The starting design is a 124-residue nanobody, modeled against a GIY-YIG domain-containing protein from Alphaproteobacteria, with all three CDRs in contact. The structures here are models, so every effect on binding is a prediction rather than a measurement.

Target: MNSLISWKGPFQLSKLYENRIPFGPGVYRLLSDANDPNSVVYIGAAANLRHEYQREVEVHAQVRMAKASAFAFAETPFANDQAVKLIESYRRRHGRKPLLNSGF

Starting nanobody: QVQLQESGGGLVQAGGSLRLSCATSTHLSRIIYMAWFRQAPGKEREFVAVLDLLDGSTDYANSVKNRFTISRDNAKNTVYLQMNSLKPEDTAVYYCAAYYYASSGGDYSLYKNWGQGTQVTVSS

The two are predicted to dock like this:
Amino acid sequence: MNSLISWKGPFQLSKLYENRIPFGPGVYRLLSDANDPNSVVYIGAAANLRHEYQREVEVHAQVRMAKASAFAFAETPFANDQAVKLIESYRRRHGRKPLLNSGF
Amino acid sequence: QVQLQESGGGLVQAGGSLRLSCATSTHLSRIIYMAWFRQAPGKEREFVAVLDLLDGSTDYANSVKNRFTISRDNAKNTVYLQMNSLKPEDTAVYYCAAYYYASSGGDYSLYKNWGQGTQVTVSS
């Protein structure tokens, strides 16, 4: 079975793009560089993508050295399961989890 | 939820030193950033210092640079703020904050938690 995720974004972490992010569940990726699709630093799941985006914007504004600068998402009702699959797929390709997933 | 408890505040004369502690309810390895903020009476809460717990990098507000140092003790699950050369304008309630992703139960969302705060009063 082949499942390609159609990612929306990336959006720079700014209040300007908040209304582009839906309220529903989904998976998301944090990027360190909005112009580099390989700059993934975190893969996550949210019950509410907009609320997660808002929290990420707040951290970006408060922590001047924050690793994440951009946010891409895909809506799914199966966000947690999909995030696990995406993290494992990333690990297979790169030999490690994304930076912010591997701090545990 | 990560719980935070600040301690070490008190009354100190200008030019003196204090060390604040922020004990966490979890291993520091589960936290991405730890930060200190402060709030003086009638003012908004303002950034003081941040420690990136993944790579050890730090950043400071200009008003405290070279006087304050943020650090950690992993064995005690505690982050510190060493405050030297204290000035009356450093008088405030100091809060620690933790930024972390919850990884248990399949929740991968960002959380930001605050402690209750500790009072620092610097007399002239």
């Amino acid at each position: 079975m082949n499942s390609l995720i159609s990612w929306k974004g990336p959006f720079q972490l700014s209040k300007l793009y908040e209304n582009r992010i839906p309220f529903g569940p989904g998976v998301y990726r944090l990027l360190s560089d909005a112009n580099d699709p390989n700059s993934v630093v975190y893969i996550g799941a949210a019950a509410n993508l907009r609320h997660e985006y808002q929290r990420e914007v707040e951290v970006h504004a408060q922590v001047r050295m924050a690793k994440a600068s951009a946010f891409a998402f895909a809506e799914t009702p199966f966000a947690n399961d999909q995030a696990v699959k995406l993290i494992e797929s990333y690990r297979r390709r790169h030999g490690r989890k994304p930076l912010l997933n591997s701090g545990f | 939820q990560v719980q935070l408890q600040e301690s070490g505040g008190g009354l100190v004369q200008a030019g003196g030193s204090l060390r604040l502690s922020c004990a966490t309810s979890t291993h520091l390895s589960r936290i991405i950033y730890m930060a200190w903020f402060r709030q003086a009476p009638g003012k908004e809460r303002e950034f003081v210092a941040v420690l990136d717990l993944l790579d050890g990098s730090t950043d400071y507000a200009n008003s405290v640079k070279n006087r304050f140092t943020i650090s950690r003790d992993n064995a005690k699950n505690t982050v510190y703020l060493q405050m030297n050369s204290l000035k009356p304008e450093d008088t405030a309630v100091y809060y620690c904050a933790a930024y972390y992703y919850a990884s248990s139960g399949g929740d991968y969302s960002l959380y930001k938690n605050w402690g209750q705060g500790t009072q620092v009063t610097v007399s002239s």

Numbering runs sequentially along each chain, with no antibody scheme, and mutations are always in the nanobody. Its CDR3 lies along the target helix bearing E52, R55, E56 and V59, and reaches across to target Y42 and N80. CDR1 and CDR2 meet the target loop from V63 to K67. There the nanobody's Y33 and V50 supply nonpolar contact, its D52 and D55 form salt bridges with target K67, and its D59 pairs with target R64.

The first step, Y101R+D107F in CDR3, ranks better than the start and becomes the incumbent. Y101 lay against target Y42, L100 and F104 and hydrogen-bonded to E56. Arginine keeps the Y42 contact and turns that hydrogen bond into a salt bridge. D107 only grazed target N80, whereas phenylalanine covers it along with A45, A46 and A47. A cation beside an acid and a ring on an alanine patch both make sense, and either could outweigh the backbone hydrogen bonds that the nanobody's Y108 loses to target Y28 and Y42.

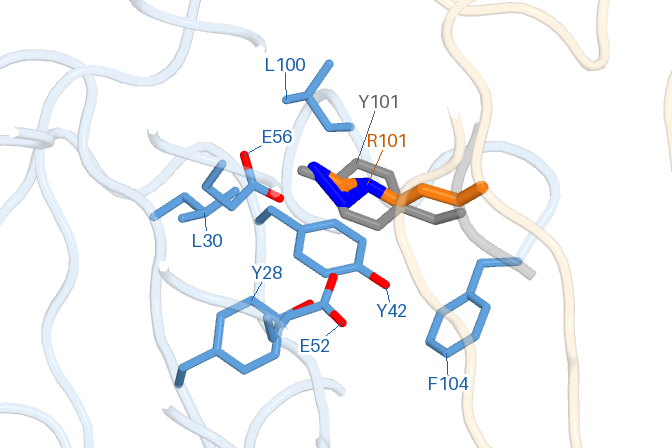
Y101R near target Y42, E56, L100 and F104, with the old side chain gray, the new one orange and target residues blue. Dashes in these pictures mark polar contacts in a single prediction; the description keeps to bonds found in a majority of the models.

With Y99K+S109Y, also in CDR3, predicted binding is far weaker, and the incumbent stays. Y99 rested on target V59 and V63 and hydrogen-bonded to Q62, while S109 bonded to target E52 and R55. The mutant cannot be placed reliably, so I can only infer that a charge suits the valines poorly, or that tyrosine crowds the serine's site.

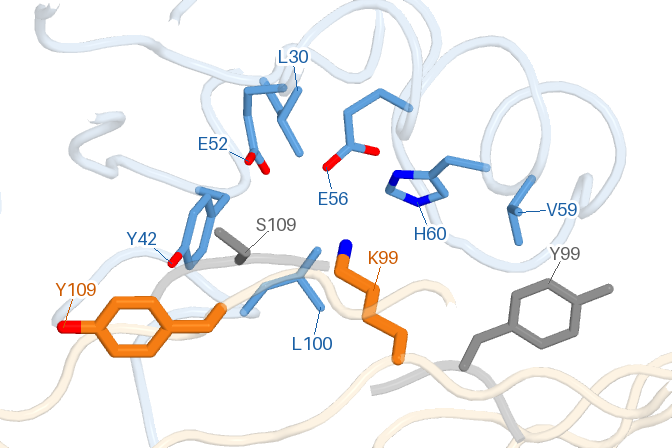
Y99K+S109Y, with target residues including E52, E56 and V59.

Y33R+D55E also ranks far worse. In CDR1, Y33 covered target V59, V63 and A66 and bonded to the K67 backbone, and in CDR2, D55 paired with that lysine's charge. Again the model settles on no trustworthy arrangement. Trading a ring for a charge on a nonpolar surface looks the harsher change, though the longer acid may contribute.

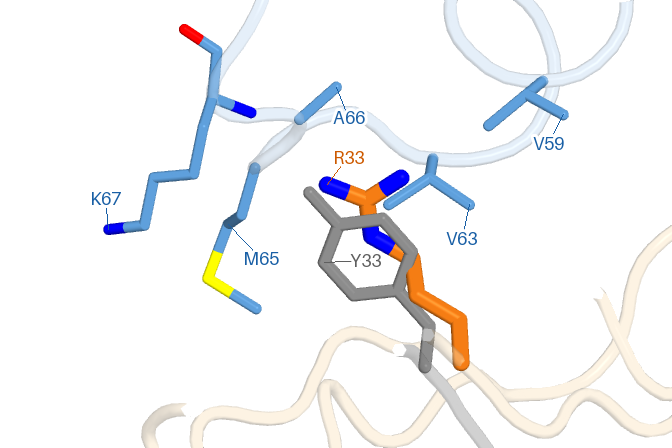
Y33R beside target V59, V63, A66 and K67.

L51W+G106K is expected to be a much weaker binder, and the contacts say little about why. Position 51 in CDR2 still just brushes target M65, and 106 in CDR3 keeps its backbone hydrogen bond to target N80, although the nanobody's S109 lets go of target R55. Tryptophan may be too bulky, or CDR3 may need glycine's flexibility.

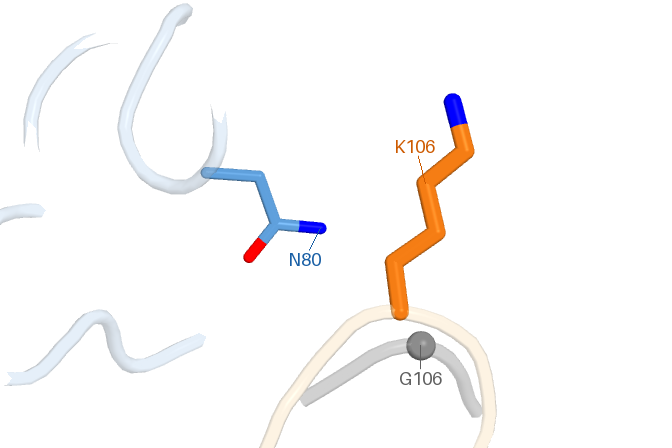
G106K next to target N80.

The CDR3 pair F107L+Y111S ranks worse. Leucine still reaches target A45, A47 and N80 but misses A46, and neither residue at 111 holds a lasting contact. The nanobody's R101 picks up target Y28 and E52, while its S109 loses its hydrogen bonds. Thinner coverage of the alanines is a plausible cost.

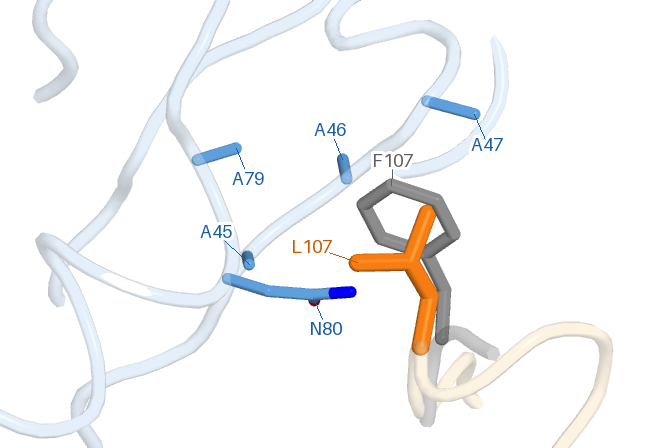
F107L at target A45, A46, A47 and N80.

Y33W+F107M is far less likely to bind, by the model. Tryptophan retains the nonpolar contacts and adds target M65, but the tyrosine's hydrogen bond to the K67 backbone is gone. Methionine touches the same target residues as phenylalanine, and the nanobody's L110 loses its hold on target E52 and R55. Keeping the same neighbors is apparently not enough, and the hydroxyl at 33 or the flat ring at 107 may matter.

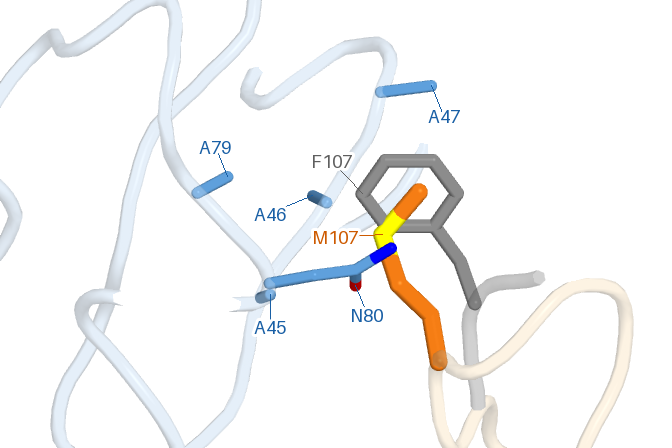
F107M against target A45, A46, A47 and N80.

I32L+S103R ranks better, and both mutations are carried forward. The interface offers no explanation. I32 in CDR1 only skimmed target L100, leucine has no persistent partner, and position 103 in CDR3 has none before or after. An effect on loop shape or overall charge is possible.

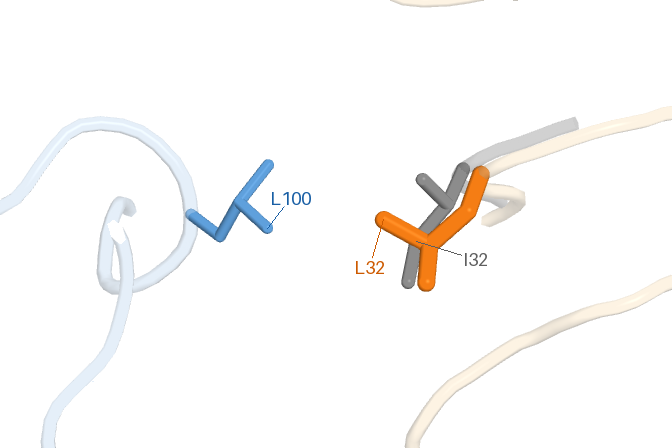
I32L near target L100.

For L51M+S57R in CDR2, predicted binding is stronger, making this the new incumbent. Methionine, like leucine, hardly meets target M65. S57 was also marginal, but arginine reaches the M65 backbone with a hydrogen bond. The nanobody's L54 now leans on target K67, and its D59 on target R64. The arginine sits close to the like charge of K67, a repulsion that the neighboring binder aspartates may soften.

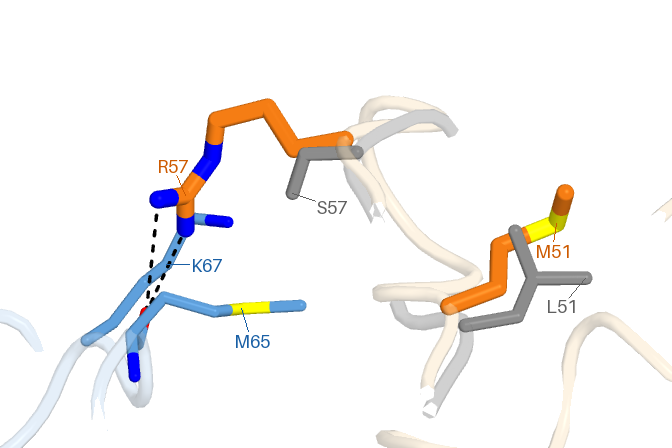
S57R+L51M beside target M65 and K67.

Y99F+F107V is predicted to bind more weakly and is set aside. Phenylalanine at 99 stays on target V59 and V63 but has no hydroxyl to offer Q62. Valine at 107 is short and reaches only target A45. Both mutations give something up, so the cost cannot be assigned to one.

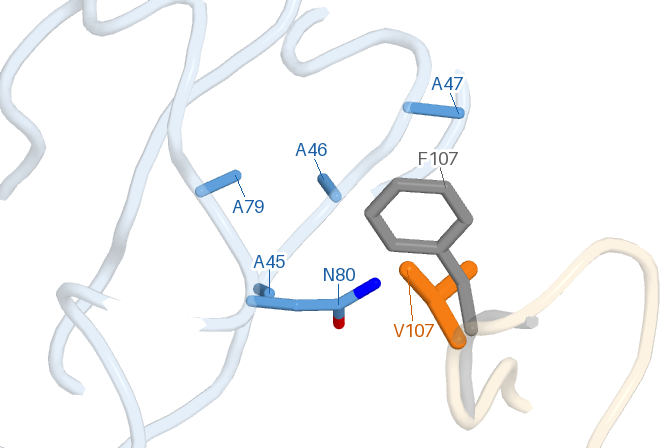
F107V facing target A45, A46, A47 and N80.

D52Q+F107Y ranks far worse. Glutamine remains against target M65 and K67 but cannot form the aspartate's salt bridge, and the nanobody's R57 loses its bond to the M65 backbone. Tyrosine at 107 preserves the phenylalanine's contacts. That points toward the lost charge in CDR2, without clearing the added hydroxyl.

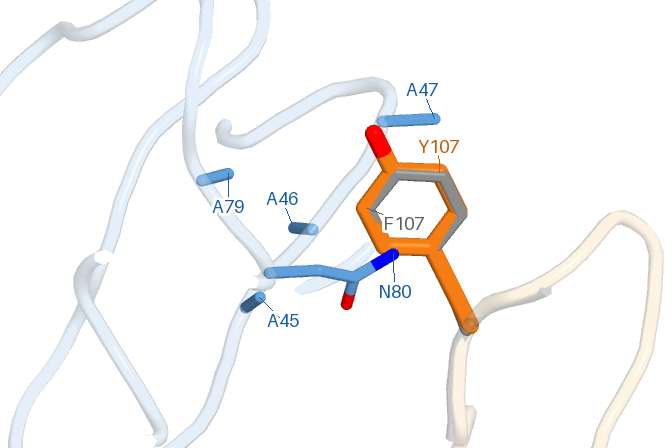
F107Y over target A45, A46, A47 and N80.

L54I+D55G, in CDR2, is expected to be a weaker binder. L54 was nestled against target K67 and L99, while isoleucine only grazes L99 and L100. Glycine removes a salt bridge to K67, and the nanobody's R57 again loses its hydrogen bond. The loop seems to loosen around the target lysine.

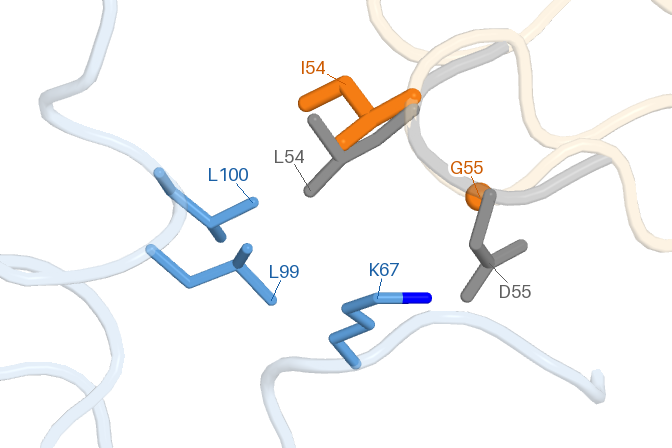
L54I+D55G near target K67, L99 and L100.

With R57Q+R101S, predicted binding is much weaker. R57 bonded to the target's M65 backbone, and R101 lay on target Y42 and F104 while pairing with E56. The mutant has no dependable placement, so its contacts cannot be read, but serine has neither the reach nor the charge to replace R101.

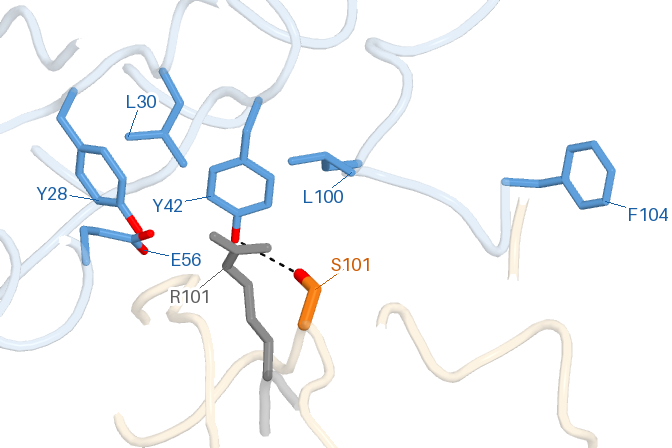
R101S among target Y42, E56, L100 and F104.

R57F+F107V ranks far worse. A ring at 57 cannot donate the hydrogen bond to target M65, and valine again touches only target A45. The nanobody's L54 and D59 also lose their snug fit against target K67 and R64. The drop exceeds that of Y99F+F107V, which suggests that the change at 57 adds a cost of its own.

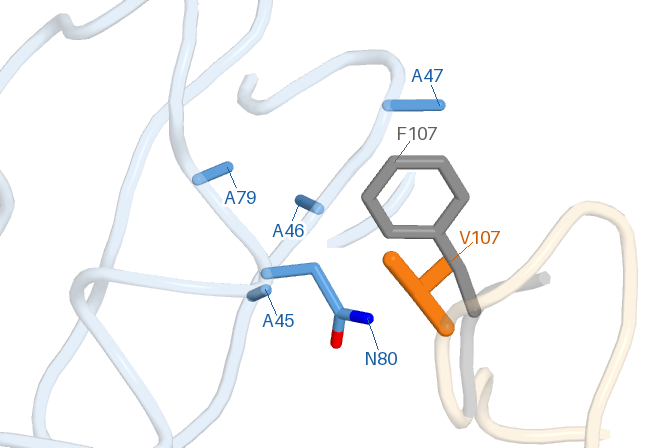
F107V with target A45, A46, A47 and N80.

R57H+R101K is less likely to bind, by the model. Lysine preserves the contacts with target Y42, F104 and E56, and adds a salt bridge to E52 and a hydrogen bond to Y28. Histidine, however, scarcely reaches target M65, and the nanobody's L54 slips off target K67. The visible losses are in CDR2, so lysine itself may be tolerable.

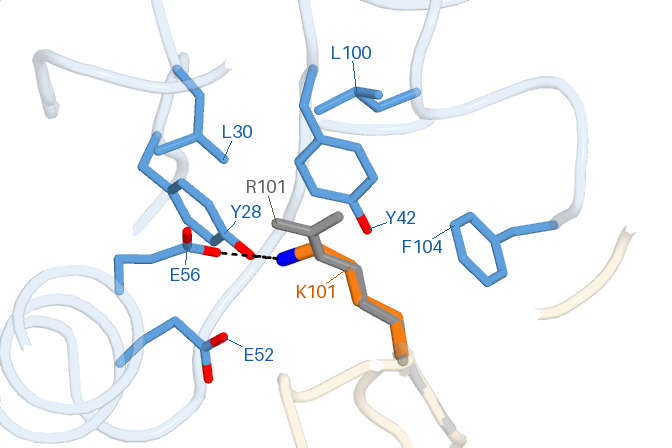
R101K amid target Y28, Y42, E52, E56 and F104.

D52T+Y108F is predicted to bind far more weakly. Threonine forfeits the salt bridge to target K67 and most of the contact with M65. In CDR3, position 108 rests on target F104 with or without its hydroxyl. As with glutamine, the missing acid at 52 is the likelier cause.

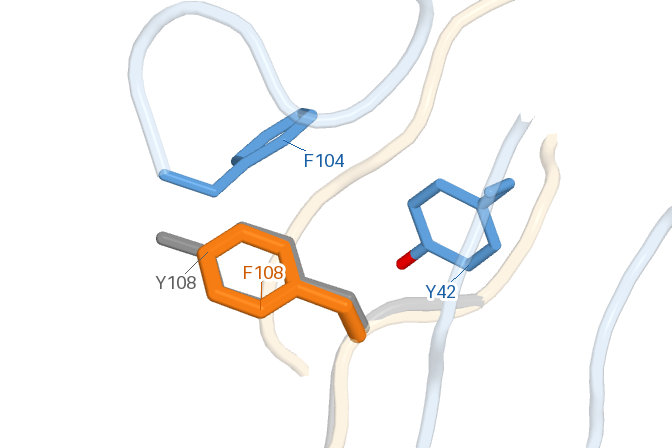
Y108F beside target Y42 and F104.

D55T+R57S ranks worse. Threonine gives up the salt bridge to target K67, and the return to serine removes the hydrogen bond to the M65 backbone. The nanobody's L54 loses K67 as well. Small neutral side chains seem unable to hold this target loop as firmly.

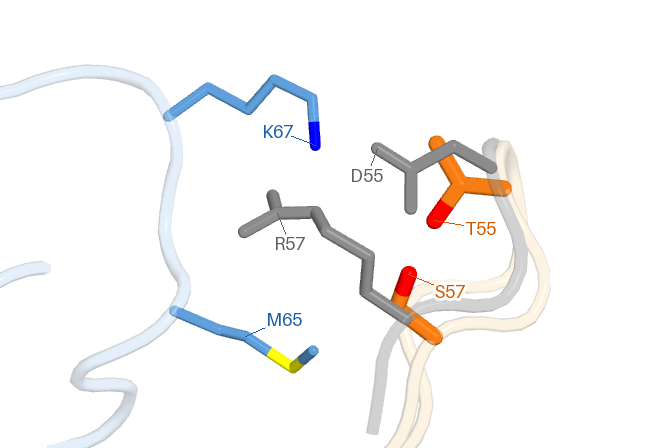
R57S+D55T next to target M65 and K67.

For D52L+D59E, predicted binding is far weaker. Leucine touches target K67 without pairing with its charge. Glutamate keeps the negative charge at 59, yet lies on target M65 and no longer bridges to R64, so length may matter too. The nanobody's D55 also loses its salt bridge to K67, and its Y33 comes off target V59.

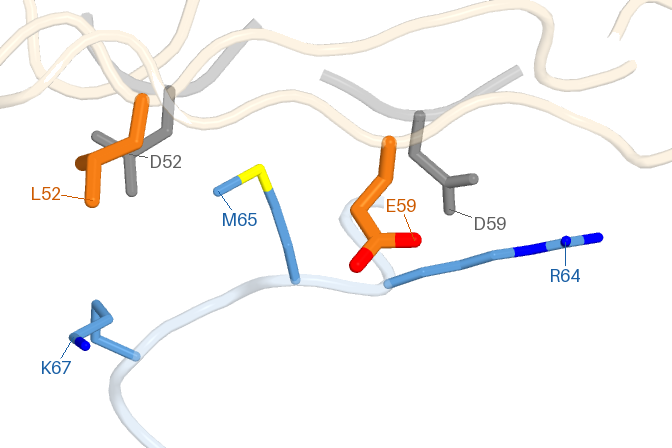
D59E+D52L around target R64, M65 and K67.

The best design overall is the incumbent established by L51M+S57R, which carries I32L+L51M+S57R+Y101R+S103R+D107F. It ranks far better than the start, and its interface is modeled with confidence.

Final nanobody: QVQLQESGGGLVQAGGSLRLSCATSTHLSRILYMAWFRQAPGKEREFVAVMDLLDGRTDYANSVKNRFTISRDNAKNTVYLQMNSLKPEDTAVYYCAAYYRARSGGFYSLYKNWGQGTQVTVSS

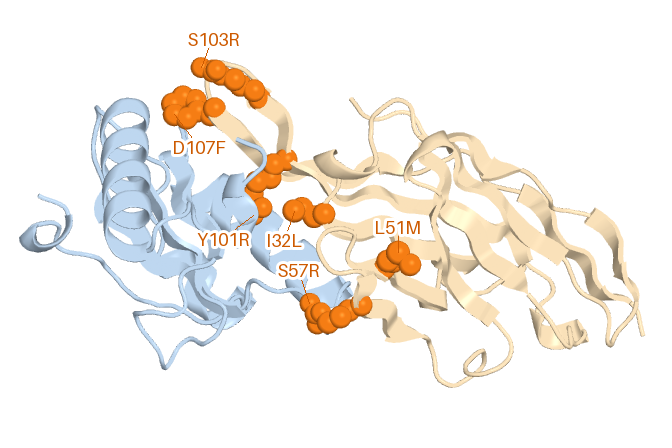
The final complex, with the target pale blue, the nanobody pale orange and side chains that differ from the start as orange spheres.

Since every step changes two residues, preferences at single positions remain inferences. At the target's basic loop, the predictions favor aspartates at binder positions 52 and 55 for K67 and at 59 for R64, with leucine at 54 and an arginine at 57 that reaches the M65 backbone. Over target V59 and V63 they favor tyrosines at 33 and 99, which combine nonpolar contact with hydrogen bonding. In CDR3 they favor a long cation at 101 for target E56, phenylalanine at 107 for the A45 to A47 patch, and keeping glycine at 106 and serine at 109. The binder's L110 and K112, never varied, complete the contact along the target helix.

The predictions argue against neutralizing the CDR2 acids, especially D52, against putting charges on the target's valines, and against shrinking the side chains at 57 or 107. Even conservative swaps deserve caution where they remove a hydrogen bond or change a charge's reach.